The target was the sporulation protein YqfC from Monoglobus.

Target sequence: MSKNKPSRKRDNQNNQPSLKEKLADAIDISKNVMLGVPLVTMVGDRELTIENYVGIIEYGEDIIRIKCKAVNVSITGKNLELKTMTDEFLYITGRFKCFSYEY

Starting binder sequence: SEEERFRRVAEELGKRYGVDKEIVLDLLRQKNLKNVIEIIFEDGRAKIRRRKGGEIINVEIPLELFKEIVKAQNQ

Structure prediction before any mutation:
Amino acid sequence: MSKNKPSRKRDNQNNQPSLKEKLADAIDISKNVMLGVPLVTMVGDRELTIENYVGIIEYGEDIIRIKCKAVNVSITGKNLELKTMTDEFLYITGRFKCFSYEY
Amino acid sequence: SEEERFRRVAEELGKRYGVDKEIVLDLLRQKNLKNVIEIIFEDGRAKIRRRKGGEIINVEIPLELFKEIVKAQNQ
């Protein structure tokens, strides 16, 4: 009986999780829903997901402003696109230059 | 009043983008994305799925109209 499973050694974490896996790992919804704070996940300077948002204040190519419960989020850059909005998250792509909180 | 402003804006944007003003007005009233389930943005359009009267409906508008609605919701 072979006790060695070949796939355990070939199941290497050889580089990086896929984008979908990174987005799924970033969503810890039970804690963040209880606190009501925005959870922001960035992949490099190109992709951004925000959970616990309230709404969109401004949507342009060079700026997107997002309303959250106690703070607003401002993202500036180039070619900013809002790809998906759900009641759970926002997904934004582009070339990000600045991320800031607005009180 | 804000409702009177929304009615004027809905008529103006409806004419500009060729969209029924009642659809635009309904979207203007979705302050803070209340009753919106999801929006998919592709092909220059916003594909909006939302709740209305206990039902789920789908509305599709030009992306530029969506941007104008956001602007009008925030003055």

All structures and binding effects described here were computed, and none was measured.

The first variant changed Glu38 to Arg and Ile39 to Val in the binder's first strand. Glu38 had rested against target Thr86, while Ile39 had packed on target Met85 and shared a backbone hydrogen bond with it. Predicted binding was much weaker. No reliable bound arrangement emerged, and the effects of the charge reversal and the smaller side chain could not be separated.

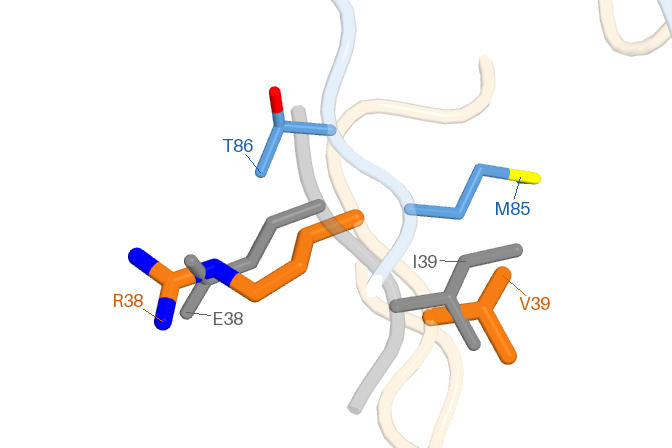
Glu38 to Arg and Ile39 to Val near Met85 and Thr86, with old side chains gray, new ones orange and target residues blue. These views use one predicted model apiece and draw its polar contacts as dashes; the text counts only contacts that most of the models share.

Phe41 to Tyr altered a residue of the same strand that contacted target Leu82, Lys83 and Met85, pairing with the Lys83 backbone. The modelled interaction became far weaker, with no dependable pose. The added hydroxyl may have been hard to accommodate in this largely nonpolar contact.

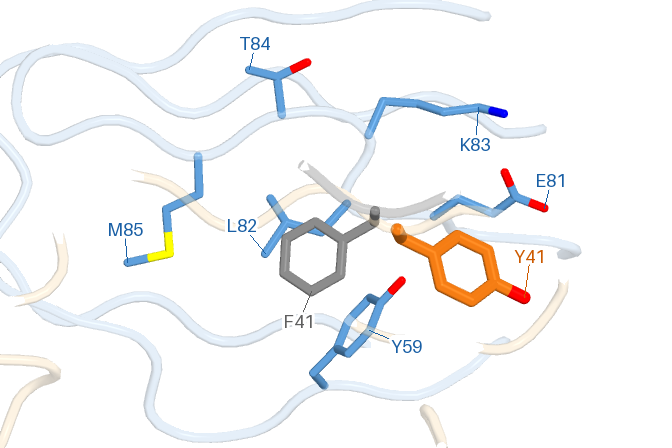
Phe41 to Tyr beside target Tyr59 and Glu81 to Met85.

The next edit, Glu38 to Asn, shortened and neutralized the side chain lying against target Thr86. This variant was predicted to bind much more weakly and could not be placed with confidence. Glutamate's charge or reach may have mattered.

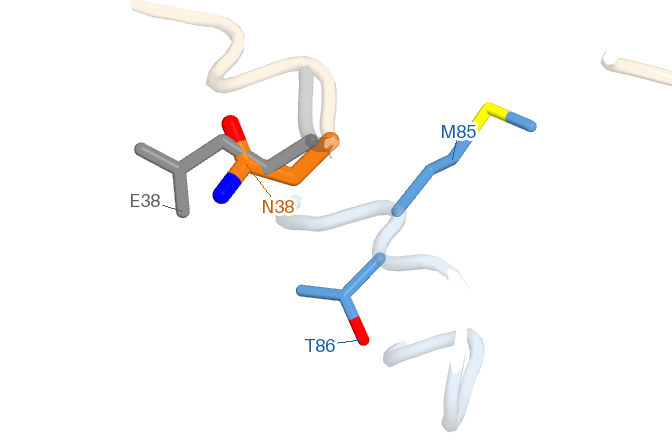
Glu38 to Asn, overlaid on the earlier pose, near target Met85 and Thr86.

In the binder's third helix, Lys67, which lay against target Tyr59, was changed to Met. The edit was expected to reduce affinity sharply, and the pose became uncertain. Methionine offers a similarly long chain without the charge, so lysine's amino group may have contributed, perhaps through attraction to the aromatic ring.

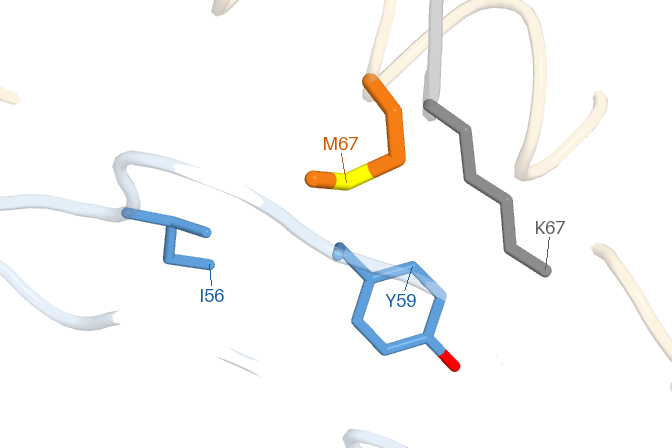
Binder Lys67 to Met beside target Ile56 and Tyr59.

Leu33 to Ile reshaped a binder loop residue that touched target Tyr53 and Met85. The modelled interaction grew stronger, and this variant became the current lead. Ile33 kept both contacts, added packing on target Val54 and Thr86, and formed a backbone hydrogen bond with Val54; binder Val70 also reached target Glu58. The differently shaped hydrophobic side chain probably seated the loop more closely.

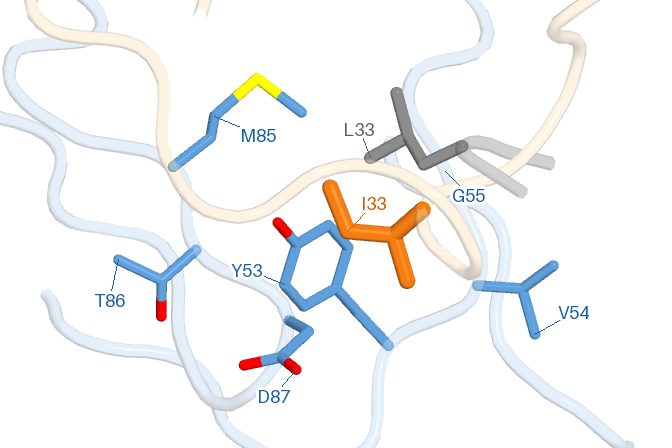
Leu33 to Ile among target Tyr53 to Gly55 and Met85 to Asp87.

Ile39 to Leu moved the branch point of the strand residue paired with target Met85. Predicted binding fell steeply, and no trustworthy pose remained. Leucine matches isoleucine in size, which suggested that shape, or isoleucine's greater preference for strands, was important.

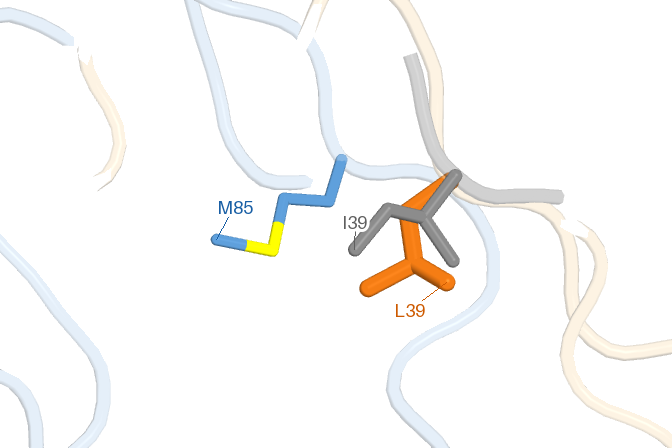
Ile39 to Leu beside target Met85.

Ile37, a binder strand residue that only grazed target Met85, Thr86 and Asp87, was changed to Asp. The variant was predicted to bind more tightly and replaced the current lead. Asp37 made a backbone hydrogen bond with target Asp87, although binder Ile33 no longer packed on target Val54. Since the new bond used the main chain, the contacts did not explain why aspartate suited this position.

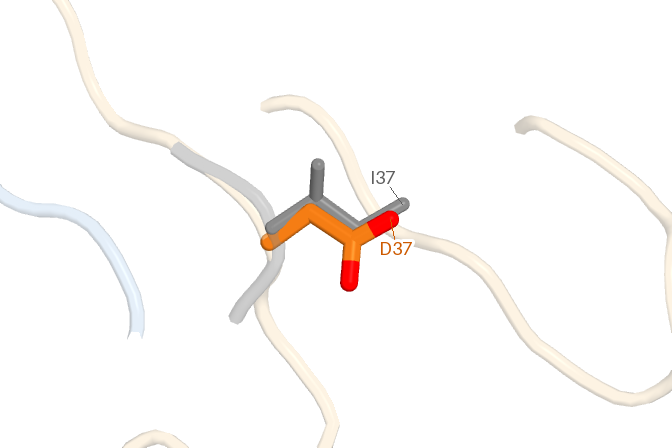
Ile37 to Asp, with no target residue near enough to be drawn.

Asn74 to Ala truncated a residue at the end of the third helix that hydrogen-bonded to the backbone of target Ile56 and Ile57 and packed on Ile57. The modelled interaction weakened greatly. Ala74 merely brushed Ile57, and the likely cost was the loss of an amide that satisfied backbone groups on the target strand.

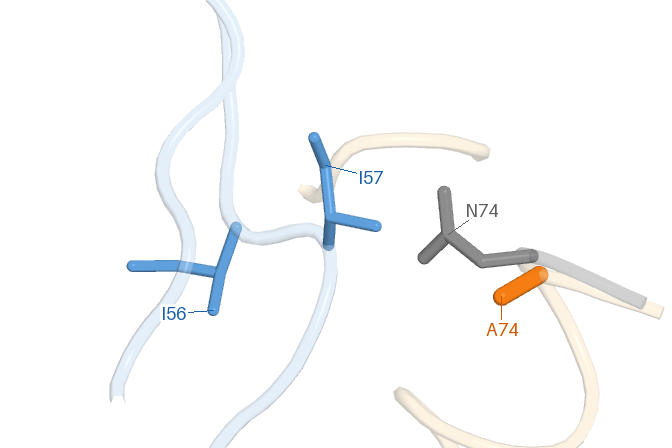
Asn74 to Ala beside target Ile56 and Ile57.

One helical turn earlier, Val70 to Leu enlarged a side chain nestled against target Ile56 and Ile57. This was expected to reduce affinity substantially. Leu70 retained only Ile56, while binder Asn74 lost its hydrogen bond to that residue and binder Phe41 lost contact with target Met85. Binder Asn32 shifted from target Val54 to Gly55 and Ile56, pairing with the Ile56 backbone. The extra bulk apparently disturbed a close fit.

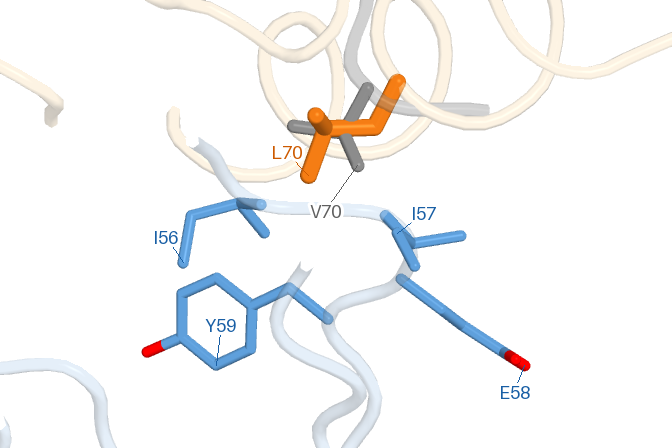
Val70 to Leu beside target Ile56 to Tyr59.

Asp37 to Val was then combined with Val70 to Thr, altering the binder's backbone partner for target Asp87 and its contact with target Ile56 and Ile57. Predicted binding was weaker. The binder adopted a different pose, with Val37 backbone-bonded to target Tyr101, and Thr70 packed on target Met42 and Val43 and bonded to the Gly44 backbone. A hydroxyl may have suited the original hydrophobic patch poorly, but either edit could have caused the move.

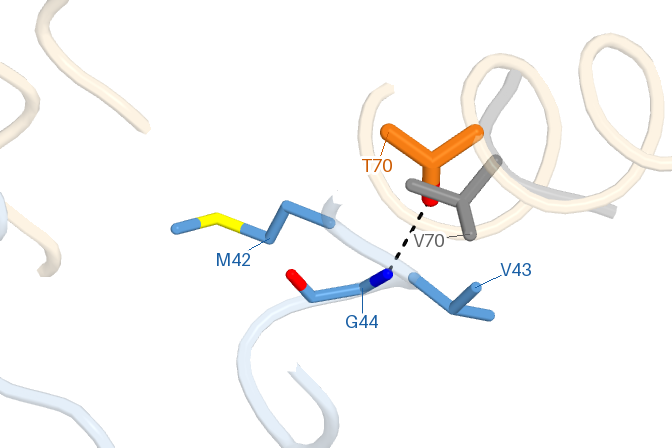
Val70 to Thr near target Met42, Val43 and Gly44, with the old binder overlaid on the new pose.

Ile39 to Val, now made alone, removed one carbon from the binder side chain resting on target Met85. The variant was predicted to bind more weakly. Both the packing and the backbone hydrogen bond survived, so valine's similar branching seemed to preserve the strand pairing while filling the space less completely.

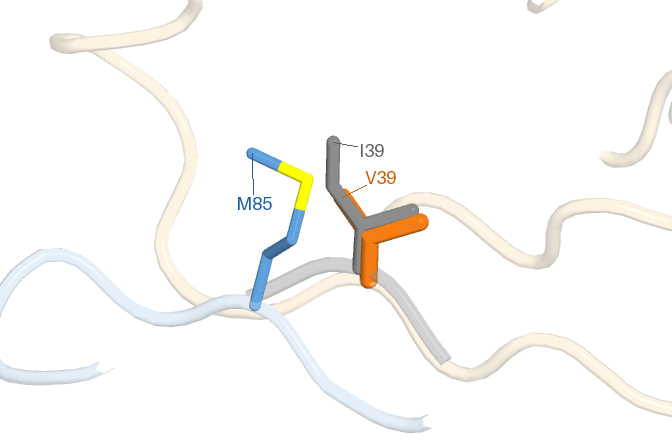
Ile39 to Val beside target Met85.

Another variant paired Ile39 to Leu with Asn74 to Glu, changing the contacts with target Met85 and with target Ile56 and Ile57. The modelled interaction was far weaker and had no well-defined pose. Leu39 alone had done the same in an earlier design, so the effect of Glu74 remained unknown, although a charged glutamate cannot donate hydrogen bonds as asparagine does.

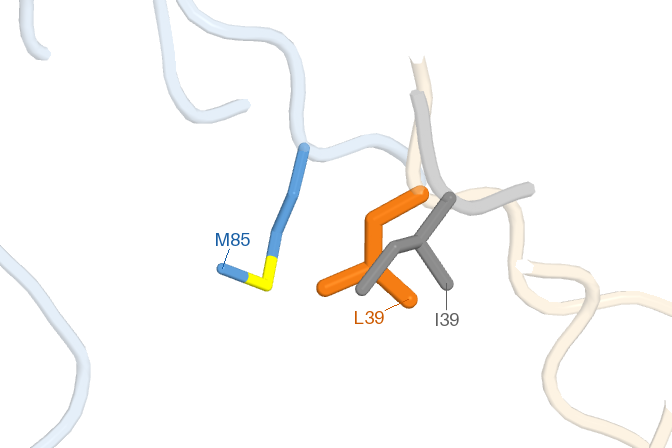
Ile39 to Leu, overlaid on the earlier pose, beside target Met85.

Val70 to His placed a polar ring where valine had met target Ile56 and Ile57. A large loss of affinity was predicted, and the binder had no reliable placement. Together with the leucine result, this suggested that the site favored a compact, nonpolar side chain.

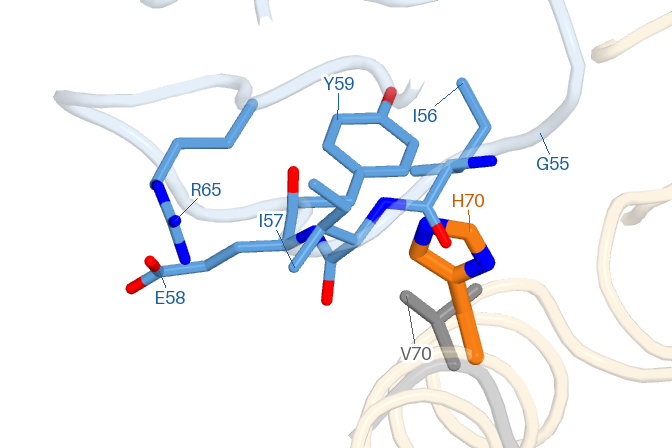
Val70 to His, overlaid on the earlier pose, near target Gly55 to Tyr59 and Arg65.

In the binder loop, Asn32, which touched target Val54, was changed to Tyr. The edit was expected to enhance affinity, and it was carried forward into the current lead. Tyr32 packed on target Gly55, Ile57 and Lys67 and formed a backbone hydrogen bond with target Ile56, while binder Asn74 lost its bond to Ile56. A broad ring could plausibly cover the surface that glycine leaves open and reach the lysine's hydrocarbon stem.

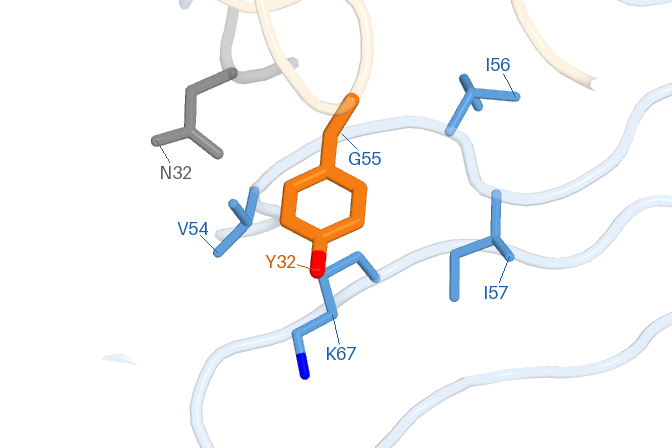
Asn32 to Tyr near target Val54 to Ile57 and Lys67, with the old binder overlaid on the new pose.

Glu38 to Asn was repeated in this background, where the glutamate made only marginal contact with target Met85 and Thr86. Once again predicted binding was far weaker, without a credible pose. So little contact could not account for the result, and an indirect role in the binder's fold or charge balance was possible.

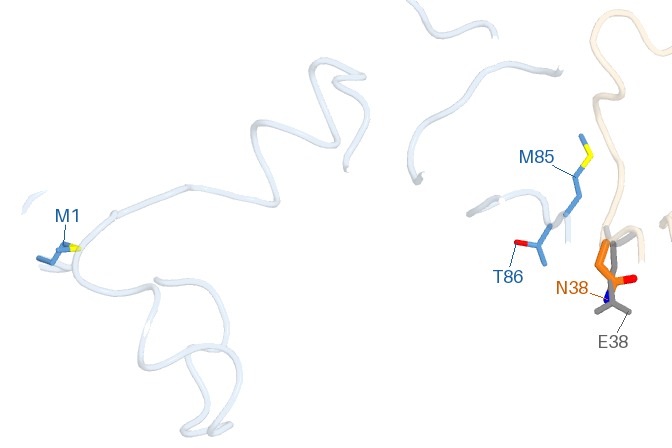
Glu38 to Asn near target Met1, Met85 and Thr86.

Ile33 to Phe and Glu55 to Arg were introduced together. The binder's Ile33 had by then packed only on target Met85, and its Glu55, in the third strand, had no consistent target contact. The variant was predicted to bind more tightly and became the current lead. Phe33 stayed on Met85, and Arg55 likewise made no lasting contact. Binder Tyr32 gained target Val54 but lost Ile57 and its bond to Ile56, and binder Val70 left target Glu58. Aromatic rings often pack well on methionine, but neither edit could be credited separately.

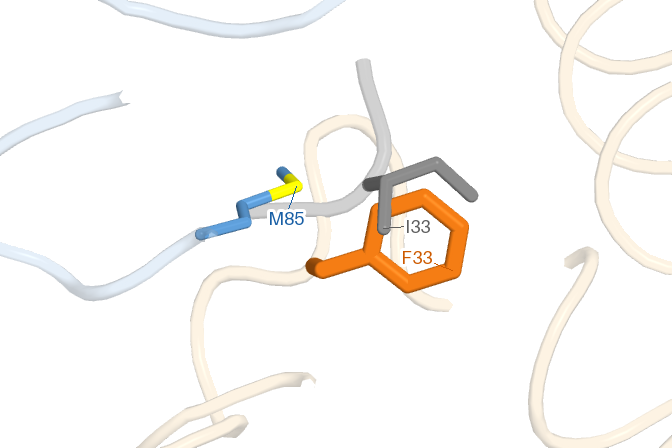
Ile33 to Phe beside target Met85.

Ile39 to Thr was combined with Asn74 to Tyr, replacing the binder residues that packed on target Met85 and bonded to the backbone of target Ile56 and Ile57. The modelled interaction became much weaker. Thr39 kept the Met85 contacts, whereas Tyr74 packed on both isoleucines without the hydrogen bonds. Binder Glu38 and Phe66 gained contacts with target Thr86 and Met85, respectively. The missing bonds, the greater polarity at position 39, or both may have outweighed this added packing.

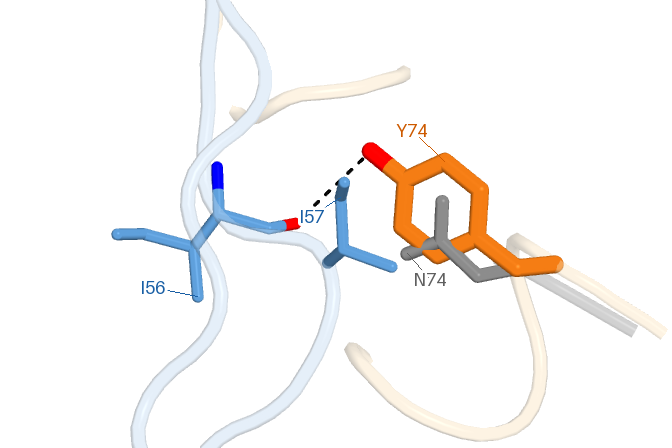
Asn74 to Tyr beside target Ile56 and Ile57.

Glu38 to Gly and Phe66 to Leu removed a strand side chain that skimmed target Met85 and Thr86, along with a helix ring that lay on target Tyr59. The pair was expected to reduce affinity severely, and no convincing pose was found. Glycine could have loosened the strand and leucine could have weakened the Tyr59 contact, but their shares were unresolved.

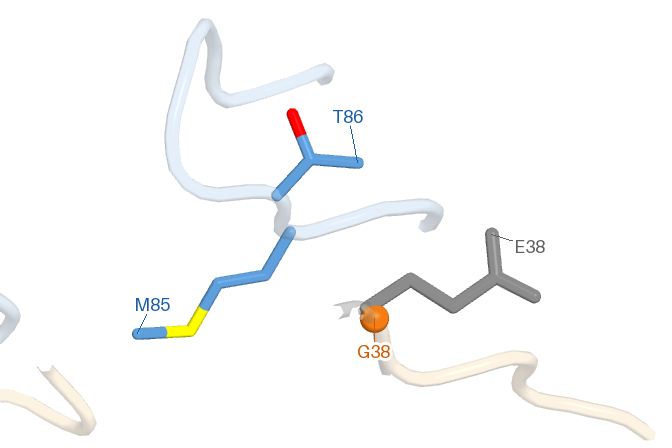
Glu38 to Gly, overlaid on the earlier pose, near target Met85 and Thr86.

Leu63 to Tyr changed another residue of the third helix that packed on target Tyr59. Predicted binding was much weaker, with the pose left uncertain. The larger ring may have crowded a tyrosine already flanked by binder Phe66 and Lys67.

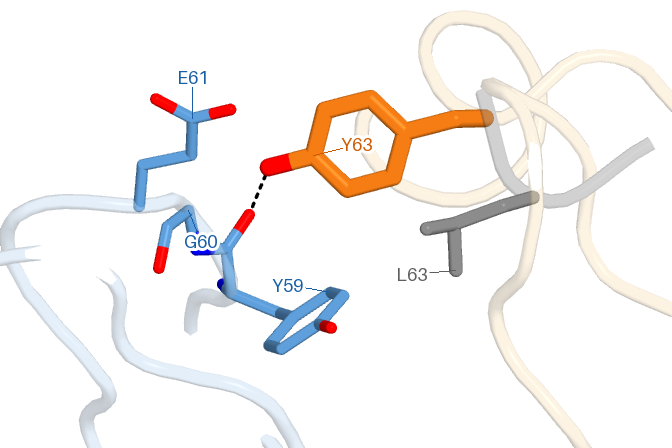
Leu63 to Tyr near target Tyr59, Gly60 and Glu61.

The best design overall carried Asn32 to Tyr, Leu33 to Phe (by way of Ile), Ile37 to Asp and Glu55 to Arg. It was predicted to bind far more tightly than the starting binder, with a confidently modelled interface.

Final binder sequence: SEEERFRRVAEELGKRYGVDKEIVLDLLRQKYFKNVDEIIFEDGRAKIRRRKGGRIINVEIPLELFKEIVKAQNQ

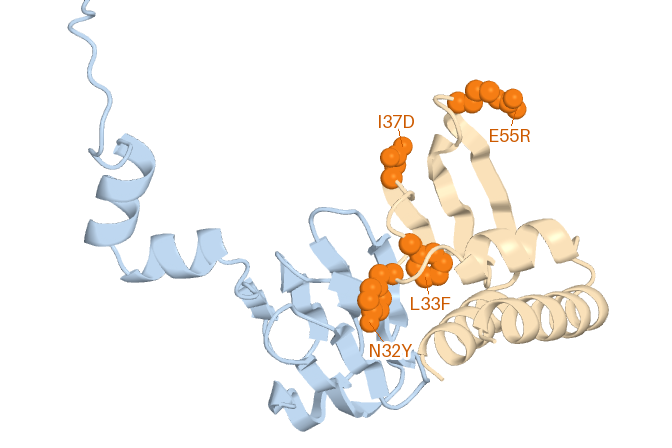
The final complex, with the target pale blue, the binder pale orange and side chains that differ from the start as orange spheres.

For this target, the predictions favored a binder strand paired with the backbone of target Lys83 and Met85, with Ile39 packed on Met85 and Phe41 on Leu82 and Lys83. They also favored a helix that surrounded target Tyr59 with Leu63, Phe66 and Lys67, set the compact Val70 against target Ile56 and Ile57, and offered the amide of Asn74 to their backbone. The binder loop had the most room for improvement, favoring an aromatic residue at position 32 over target Val54, Gly55 and Lys67, and a hydrophobic one at position 33 on Met85. Asp37 and Glu38 were preferred for reasons the contacts left unclear, and the value of Arg55 was not isolated. In the binder, the predictions argued against reshaping or shrinking Ile39, adding a hydroxyl to Phe41, enlarging Leu63 or Val70, and giving up the charges of Glu38 and Lys67 or the hydrogen bonds of Asn74.